Substitutions in a minibinder against an anti-sigma factor antagonist

The target is an anti-sigma factor antagonist from Streptomycetaceae.

Target sequence: MAPLAVEVRRTPSNAAVCTLSGDLDIETLEPAREALDHLLAQRPPALVVDLGRVDFCDSSGLNLLLQTRMAAAEADLPFHLAALSGPVRHLLELTGAKAVFTIHDTVDAALPADR

Starting binder sequence: SSTEVDISDYRVEIELIYAKFFEKTGRWWYKYDVYIRRADAPEGDYDEVLVLYASVEPGETEEEVLERVIELVKRRIKEMEEEAQ

The two are predicted to dock like this:
Amino acid sequence: MAPLAVEVRRTPSNAAVCTLSGDLDIETLEPAREALDHLLAQRPPALVVDLGRVDFCDSSGLNLLLQTRMAAAEADLPFHLAALSGPVRHLLELTGAKAVFTIHDTVDAALPADR
Amino acid sequence: SSTEVDISDYRVEIELIYAKFFEKTGRWWYKYDVYIRRADAPEGDYDEVLVLYASVEPGETEEEVLERVIELVKRRIKEMEEEAQ
């Protein structure tokens, strides 16, 4: 079981990027929930979740992503997933949840052009 | 508490903000503020500020968690160097 790390930064355009590393599951997800809830409260112009370093994701992790999407939509905040790791891609495909997210190959592709 | 480390051309300050225990899983996690500036820049003139949350594995020490945090910061600095023009 790999520990979860959550890295939060703001881009020059003030978009929020939340990078998750390790396992995203029922035992590890609480710091991600706290970080994402905090970011949503800040009302950034966009929220990007970088999933490229997620080694494992279960249904609890997927539920967190779905809840965050719904909260972002309710707040009129663009919400993007980026850089899906193989485990996350497989879970989204298996469950059919891929269709409900806006997904980019890279974080950079999810961000507006910075000036 | 805080830790300073030099990584590449950057000076990094990592400040432990708090530790929180989640009783449902019996797991700790730590929150850090991370300040990244070029080593020759004055304090307060940061290239990037990060917030890092790290879950703690059973039996993991504070020092071991900090080592993982430092490795994450190294990776972010590499990305920053690749982005710079």

All structures and binding outcomes here are computed predictions, and none is measured in an experiment.

The first mutant carries K24→Q and E48→K. In the binder, loop residue K24 has no stable target contact, and E48 on strand 4 lies against target R9. This mutant is predicted to perform far worse than the parent sequence, here the starting design. Q24 only grazes target I26, K48 loses target R9, and binder W29 shifts from target E34 toward target L4 and T28. Replacing an acid with a base beside an arginine is the likely cost, though the substitutions are not tested apart.

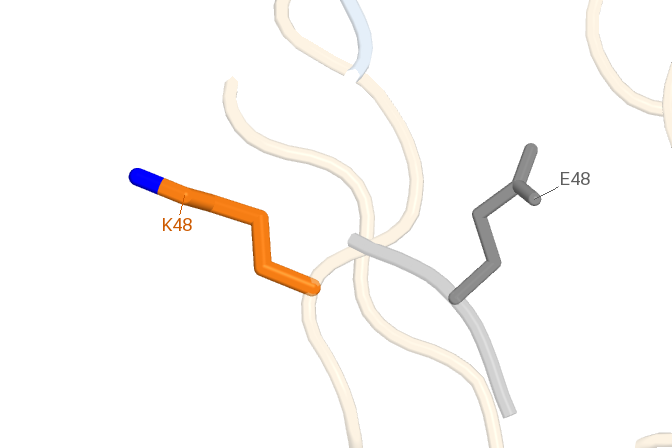
E48→K, with the old binder laid onto the new pose, the old side chain gray and the new one orange; target residues, blue in close-ups, are too distant to be drawn. Here and below, any dashes link polar atoms that lie close in one sampled model; some don't hold up in repeat predictions, and the text doesn't count them.

E57→D shortens a loop residue touching target P3, and R76→E reverses a helix 1 charge next to target R9. Computationally, the mutant binds less well than the parent sequence. D57 still touches target P3, while E76 sits near target E7 and forms no pair with target R9. The reversal seems to exchange one like-charge neighbor for another.

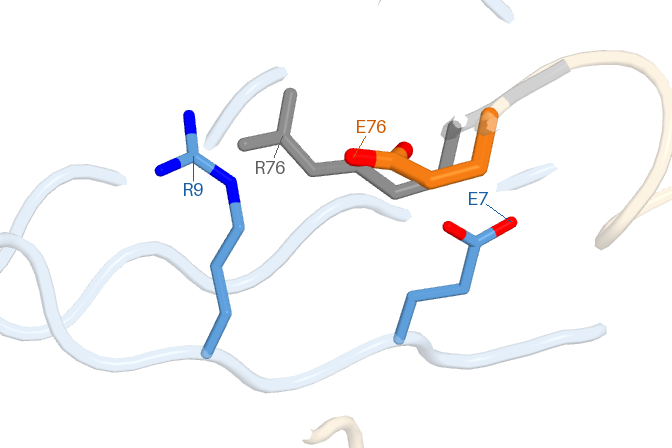
R76→E, with target E7 and R9.

K20→P replaces a strand 2 lysine salt-bridged to target E34, and V51→I alters a strand 4 residue whose backbone hydrogen-bonds to that of target V8. With both applied, predicted binding stays about flat, and the parent sequence is kept. I51 retains the backbone bond. The salt bridge disappears, as do the contacts of binder Y18, F22 and T25 with target E34, E30 and E27, while binder L72 gains target A5. The lost contacts may therefore contribute little.

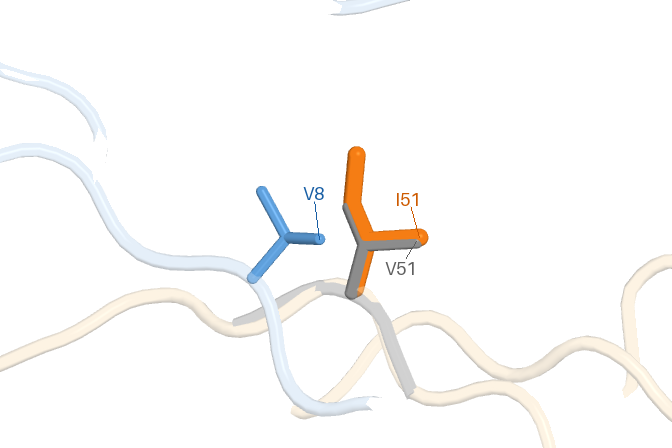
V51→I, with target V8.

The next mutant combines Y53→E and R75→N. Binder Y53, on strand 4, pairs its backbone with target V6 and rests against target V6, P31 and A35; binder R75, on helix 1, lies against target R53. The pair is expected to leave binding far weaker than in the parent sequence, and the binder can no longer be placed reliably. A plausible cause is the exchange of an aromatic ring for a charge on a nonpolar patch, although N75 may share the blame.

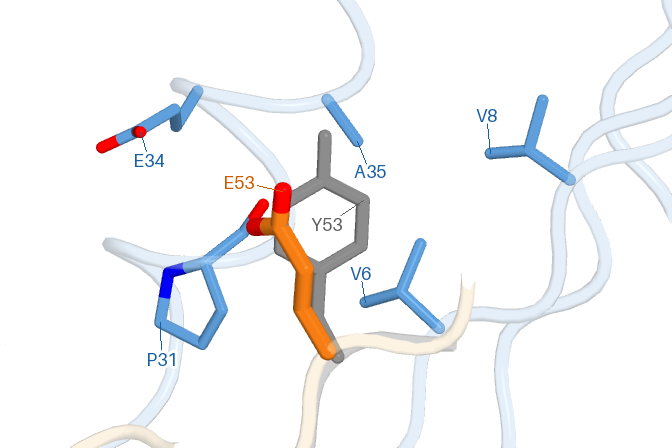
Y53→E, laid onto the earlier design's pose, with target V6, V8, P31, E34 and A35.

T25→V changes a loop residue touching target E27, and V51→T changes the backbone partner of target V8. The mutant is predicted to perform on par with the parent sequence and is not adopted. Both contacts persist. Binder position 51 probably accepts a more polar side chain because its bond to the target uses main-chain atoms.

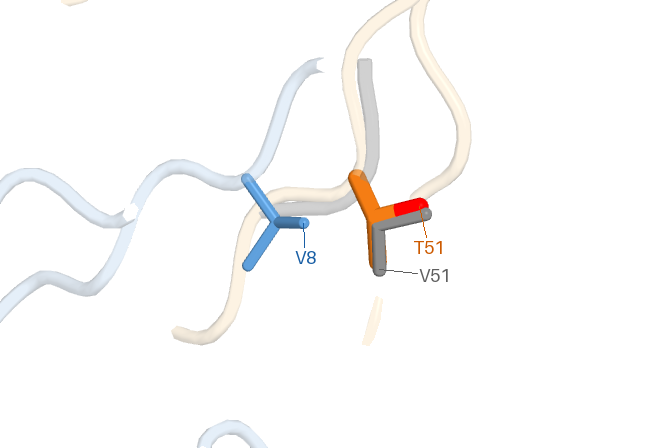
V51→T, with target V8.

E57→R reverses the loop charge beside target P3, and R75→K swaps the base that meets target R53. In the computation, this binder compares very unfavorably with the parent sequence. Yet R57 still touches target P3 and K75 still touches target R53, so the contacts do not explain the drop.

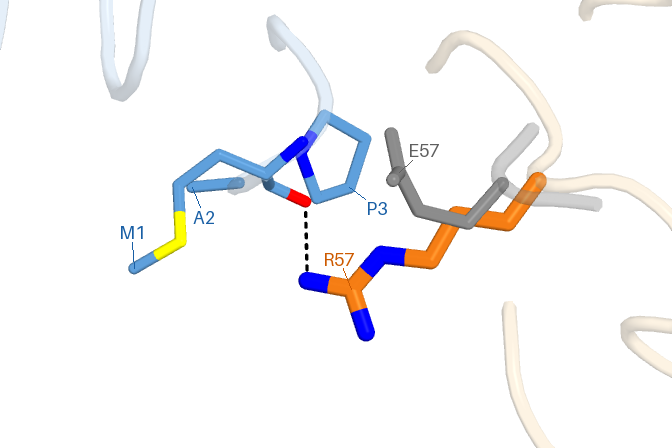
E57→R, with target M1, A2 and P3.

L50→Y and L52→Y replace strand 4 leucines that lie against target R9 and E7, respectively. With these substitutions, predicted binding falls far below that of the parent sequence. No dependable bound arrangement emerges. The larger rings may crowd the seam where the binder and target strands meet.

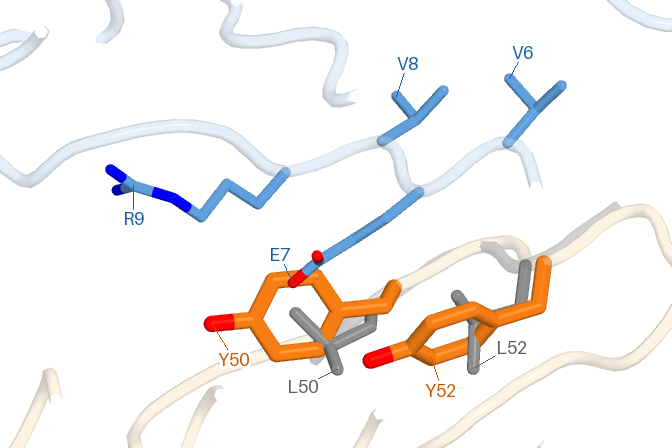
L50→Y and L52→Y, with target V6, E7, V8 and R9.

L52→W and Y53→W enlarge neighboring binder residues, the leucine touching target E7 and the tyrosine covering target V6, P31 and A35. They are expected to leave the binder holding much less tightly than the parent sequence. Its position on the target becomes uncertain. Excess bulk along the paired strand is again a reasonable guess, with either tryptophan possibly responsible.

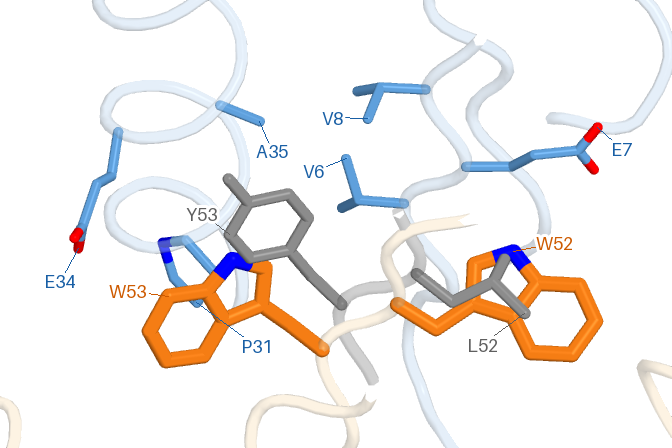
Y53→W and L52→W, with target V6, E7, V8, P31, E34 and A35.

K20→H replaces the lysine bridged to target E34, and E57→G removes the loop side chain resting on target P3. The mutant is predicted to perform better than the parent sequence and takes its place. H20 has no lasting target contact, binder Y18 loses its hydrogen bond to target E34, and G57 only brushes target P3, but binder P58 now meets target M1. Glycine may let the loop settle against the target's N-terminus, though neither substitution is isolated.

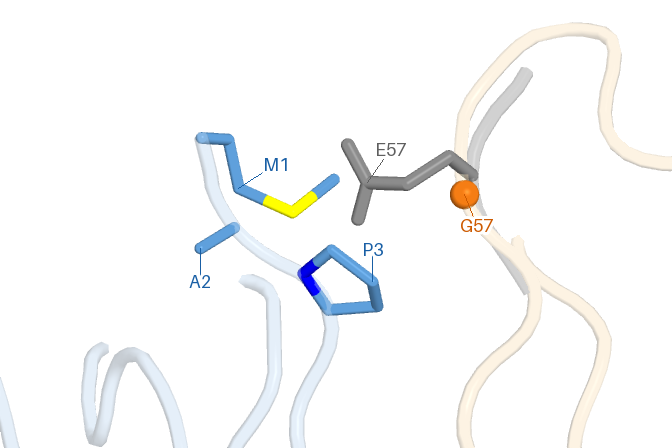
E57→G, with target M1, A2 and P3.

V51→Y and S55→A both fall on strand 4. Binder V51 pairs with the backbone of target V8, while S55 bonds to the backbone of target L4 through its own backbone and its hydroxyl. Computationally, the mutant binds comparably to the parent sequence, which is retained. The backbone pairing survives, and Y51 and A55 add side-chain contact with target V8 and L4. These gains may offset the loss of the hydroxyl bond and of contacts from binder L50, Y53 and P58 to target E7, P31 and M1.

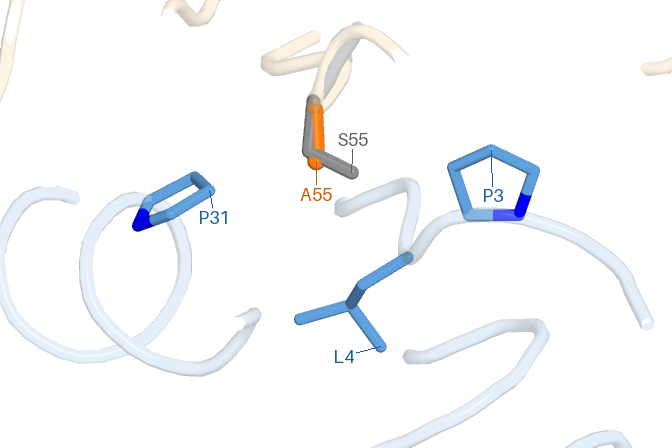
S55→A, with target P3, L4 and P31.

L52→Q makes the residue against target E7 polar, and L72→F enlarges a helix 1 residue in marginal contact with target A5, E7 and S21. When both are applied, predicted binding drops far below that of the parent sequence. The binder has no reliable placement, so new contacts cannot be read. Position 52 may need a nonpolar side chain, or F72 may crowd the interface.

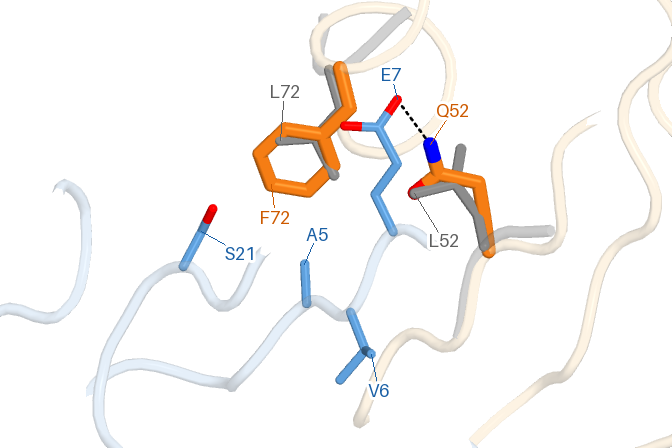
L72→F and L52→Q, with target A5, V6, E7 and S21.

S55→F replaces the serine bonded to target L4, and P58→W replaces the loop proline touching target M1. The expected result is much looser binding than with the parent sequence. F55 lies against target P3 and T28 with no hydrogen bond to target L4, W58 finds no stable partner, and binder R27 loses its salt bridge to target E27. Since alanine preserves the backbone pairing at position 55, the bulky ring probably pries this end of the strand away.

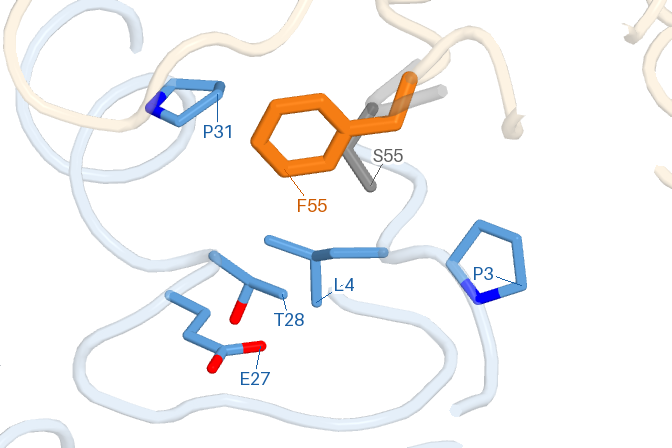
S55→F, with target P3, L4, E27, T28 and P31.

D40→G changes a loop residue with no regular target contact, and L52→I reshapes the side chain against target E7. The mutant is predicted to outperform the parent sequence, and both substitutions are carried forward. I52 keeps target E7, G40 stays out of steady contact, and binder Y53 loses target P31, so the contacts offer no clear explanation. Isoleucine's preference for strands or glycine's freedom in a loop could help.

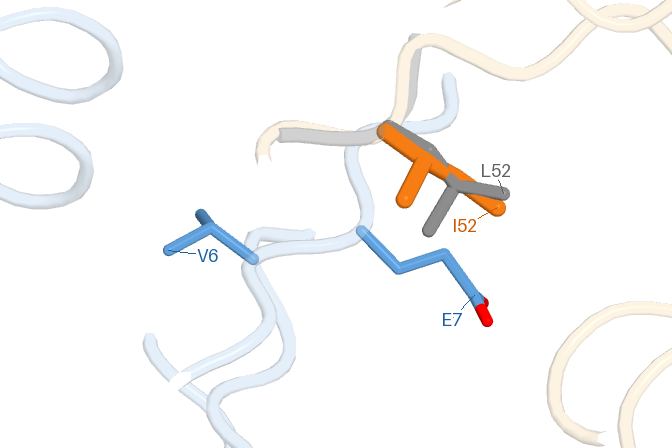
L52→I, with target V6 and E7.

F22→D puts an acid in place of the strand 2 ring touching target E30, and I52→L restores leucine beside target E7. Computed binding is comparable to that of the parent sequence, which stays. L52 touches target E7, and D22 remains against target E30 despite their like charges. Binder Y53 regains target P31, binder L50 loses target R9, and binder E79 comes near the like-charged target E7. Unless opposing effects cancel, the ring is dispensable and leucine and isoleucine serve similarly.

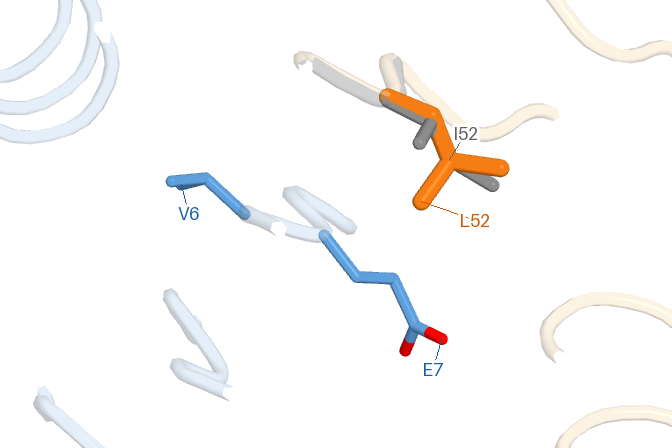
I52→L, with target V6 and E7.

V51→I, at the backbone partner of target V8, now comes with R68→N, which shortens a helix 1 residue resting on target P3. With this pair, predicted binding goes down sharply from the parent sequence. I51 keeps its bond, but N68 loses target P3, binder S55 loses its backbone pairing with target L4, and binder L50 leaves target E7. Binder W29 shifts from target E34 toward target L4 and T28, while binder Y18 bonds to target E34 again. Because V51→I is tolerated in an earlier mutant, R68→N is the likelier cause; the long arginine may steady the target's N-terminal segment.

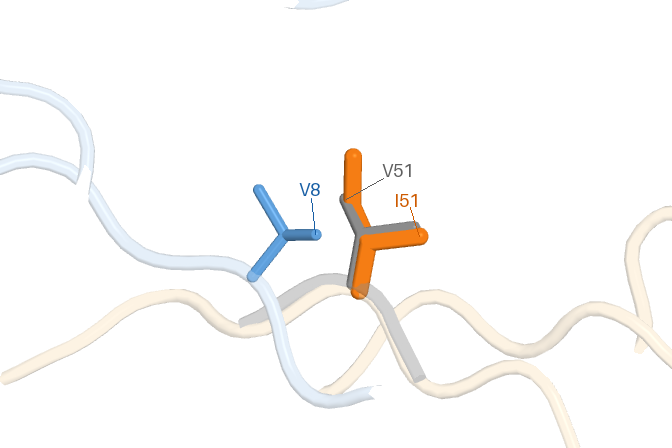
V51→I, with target V8.

W29→T shrinks the strand 3 residue spanning target P31 and E34, and A39→I changes a loop residue without a stable target contact. The pair is expected to leave binding weaker than in the parent sequence. T29 reaches only target P31, and I39 gains no partner. Binder Y18 and H20 hydrogen-bond to target E34 and binder F22 meets target P31, but these apparently do not replace the broad tryptophan surface.

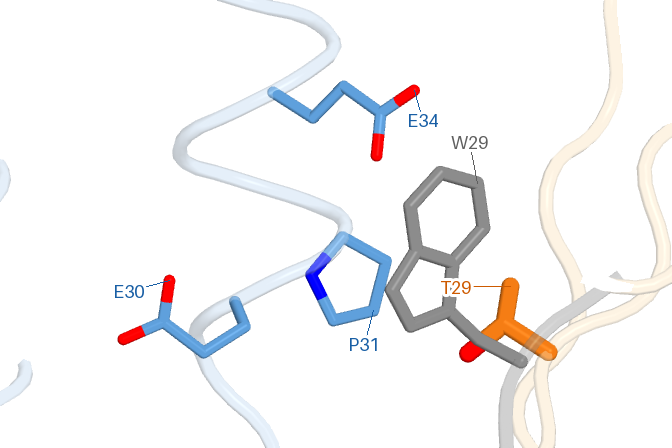
W29→T, with target E30, P31 and E34.

F22→K replaces the ring against target E30, and R76→W replaces the arginine alongside target R9. This mutant is predicted to perform far worse than the parent sequence. K22 and W76 keep those respective partners, binder Y53 gains target V8 and P31, and binder L50 loses target E7. The charges look more compatible, so the contacts leave the loss largely unexplained.

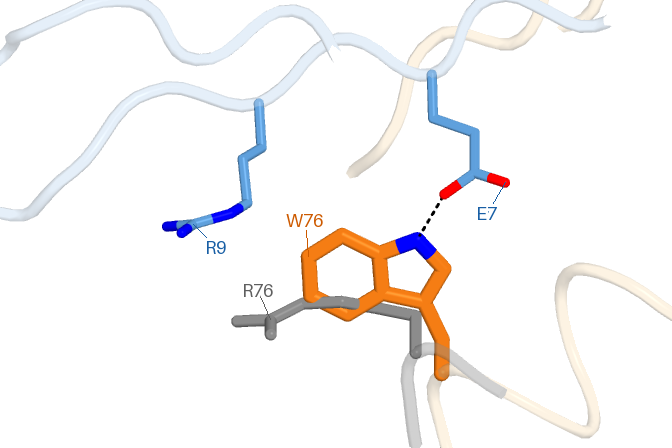
R76→W, with target E7 and R9.

The best design overall carries K20→H, D40→G, L52→I and E57→G. It is predicted to bind better than the starting design, with a confidently modelled interface.

Final binder sequence: SSTEVDISDYRVEIELIYAHFFEKTGRWWYKYDVYIRRAGAPEGDYDEVLVIYASVGPGETEEEVLERVIELVKRRIKEMEEEAQ

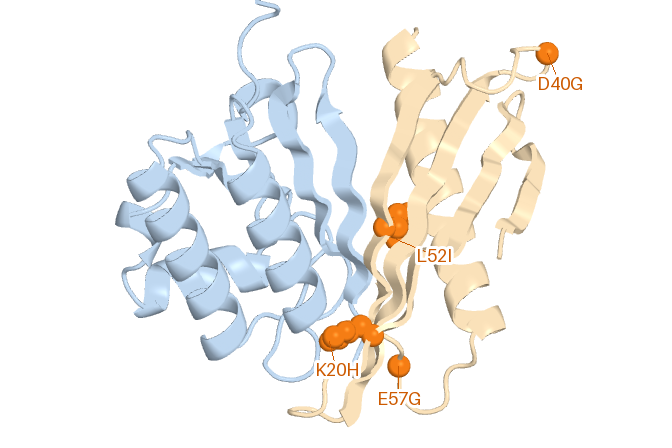
The whole final complex, with the target pale blue, the binder pale orange and the side chains that differ from the start as orange spheres.

The predictions favor a binder whose strand 4 pairs with the target's first strand, joining the backbones of binder positions 51, 53 and 55 to target V8, V6 and L4. Binder position 51 accepts valine, isoleucine, threonine or tyrosine. Its neighbors appear more selective: leucine or isoleucine at 52 against target E7, tyrosine at 53 over target V6 and A35, and a small serine or alanine at 55.

Around that strand, the predictions favor keeping binder W29 over target P31 and E34, binder R68 on target P3, and binder E48 and L50 beside target R9. Glycine at binder position 57, with P58 reaching target M1, also appears suitable. The salt bridge from binder position 20 to target E34 seems unnecessary, while those from binder R27 and E79 to target E27 and R53 remain in the best design without being tested directly.

The changes to avoid, with the caveat that all come from paired substitutions, are large rings at binder positions 52 and 55, glutamine at 52, glutamate or tryptophan at 53, lysine at 48, and shorter side chains at 29 and 68. The predictions also favor leaving binder R75 and R76 in place: although they sit beside target arginines, every mutant that replaces either is computed to bind less well.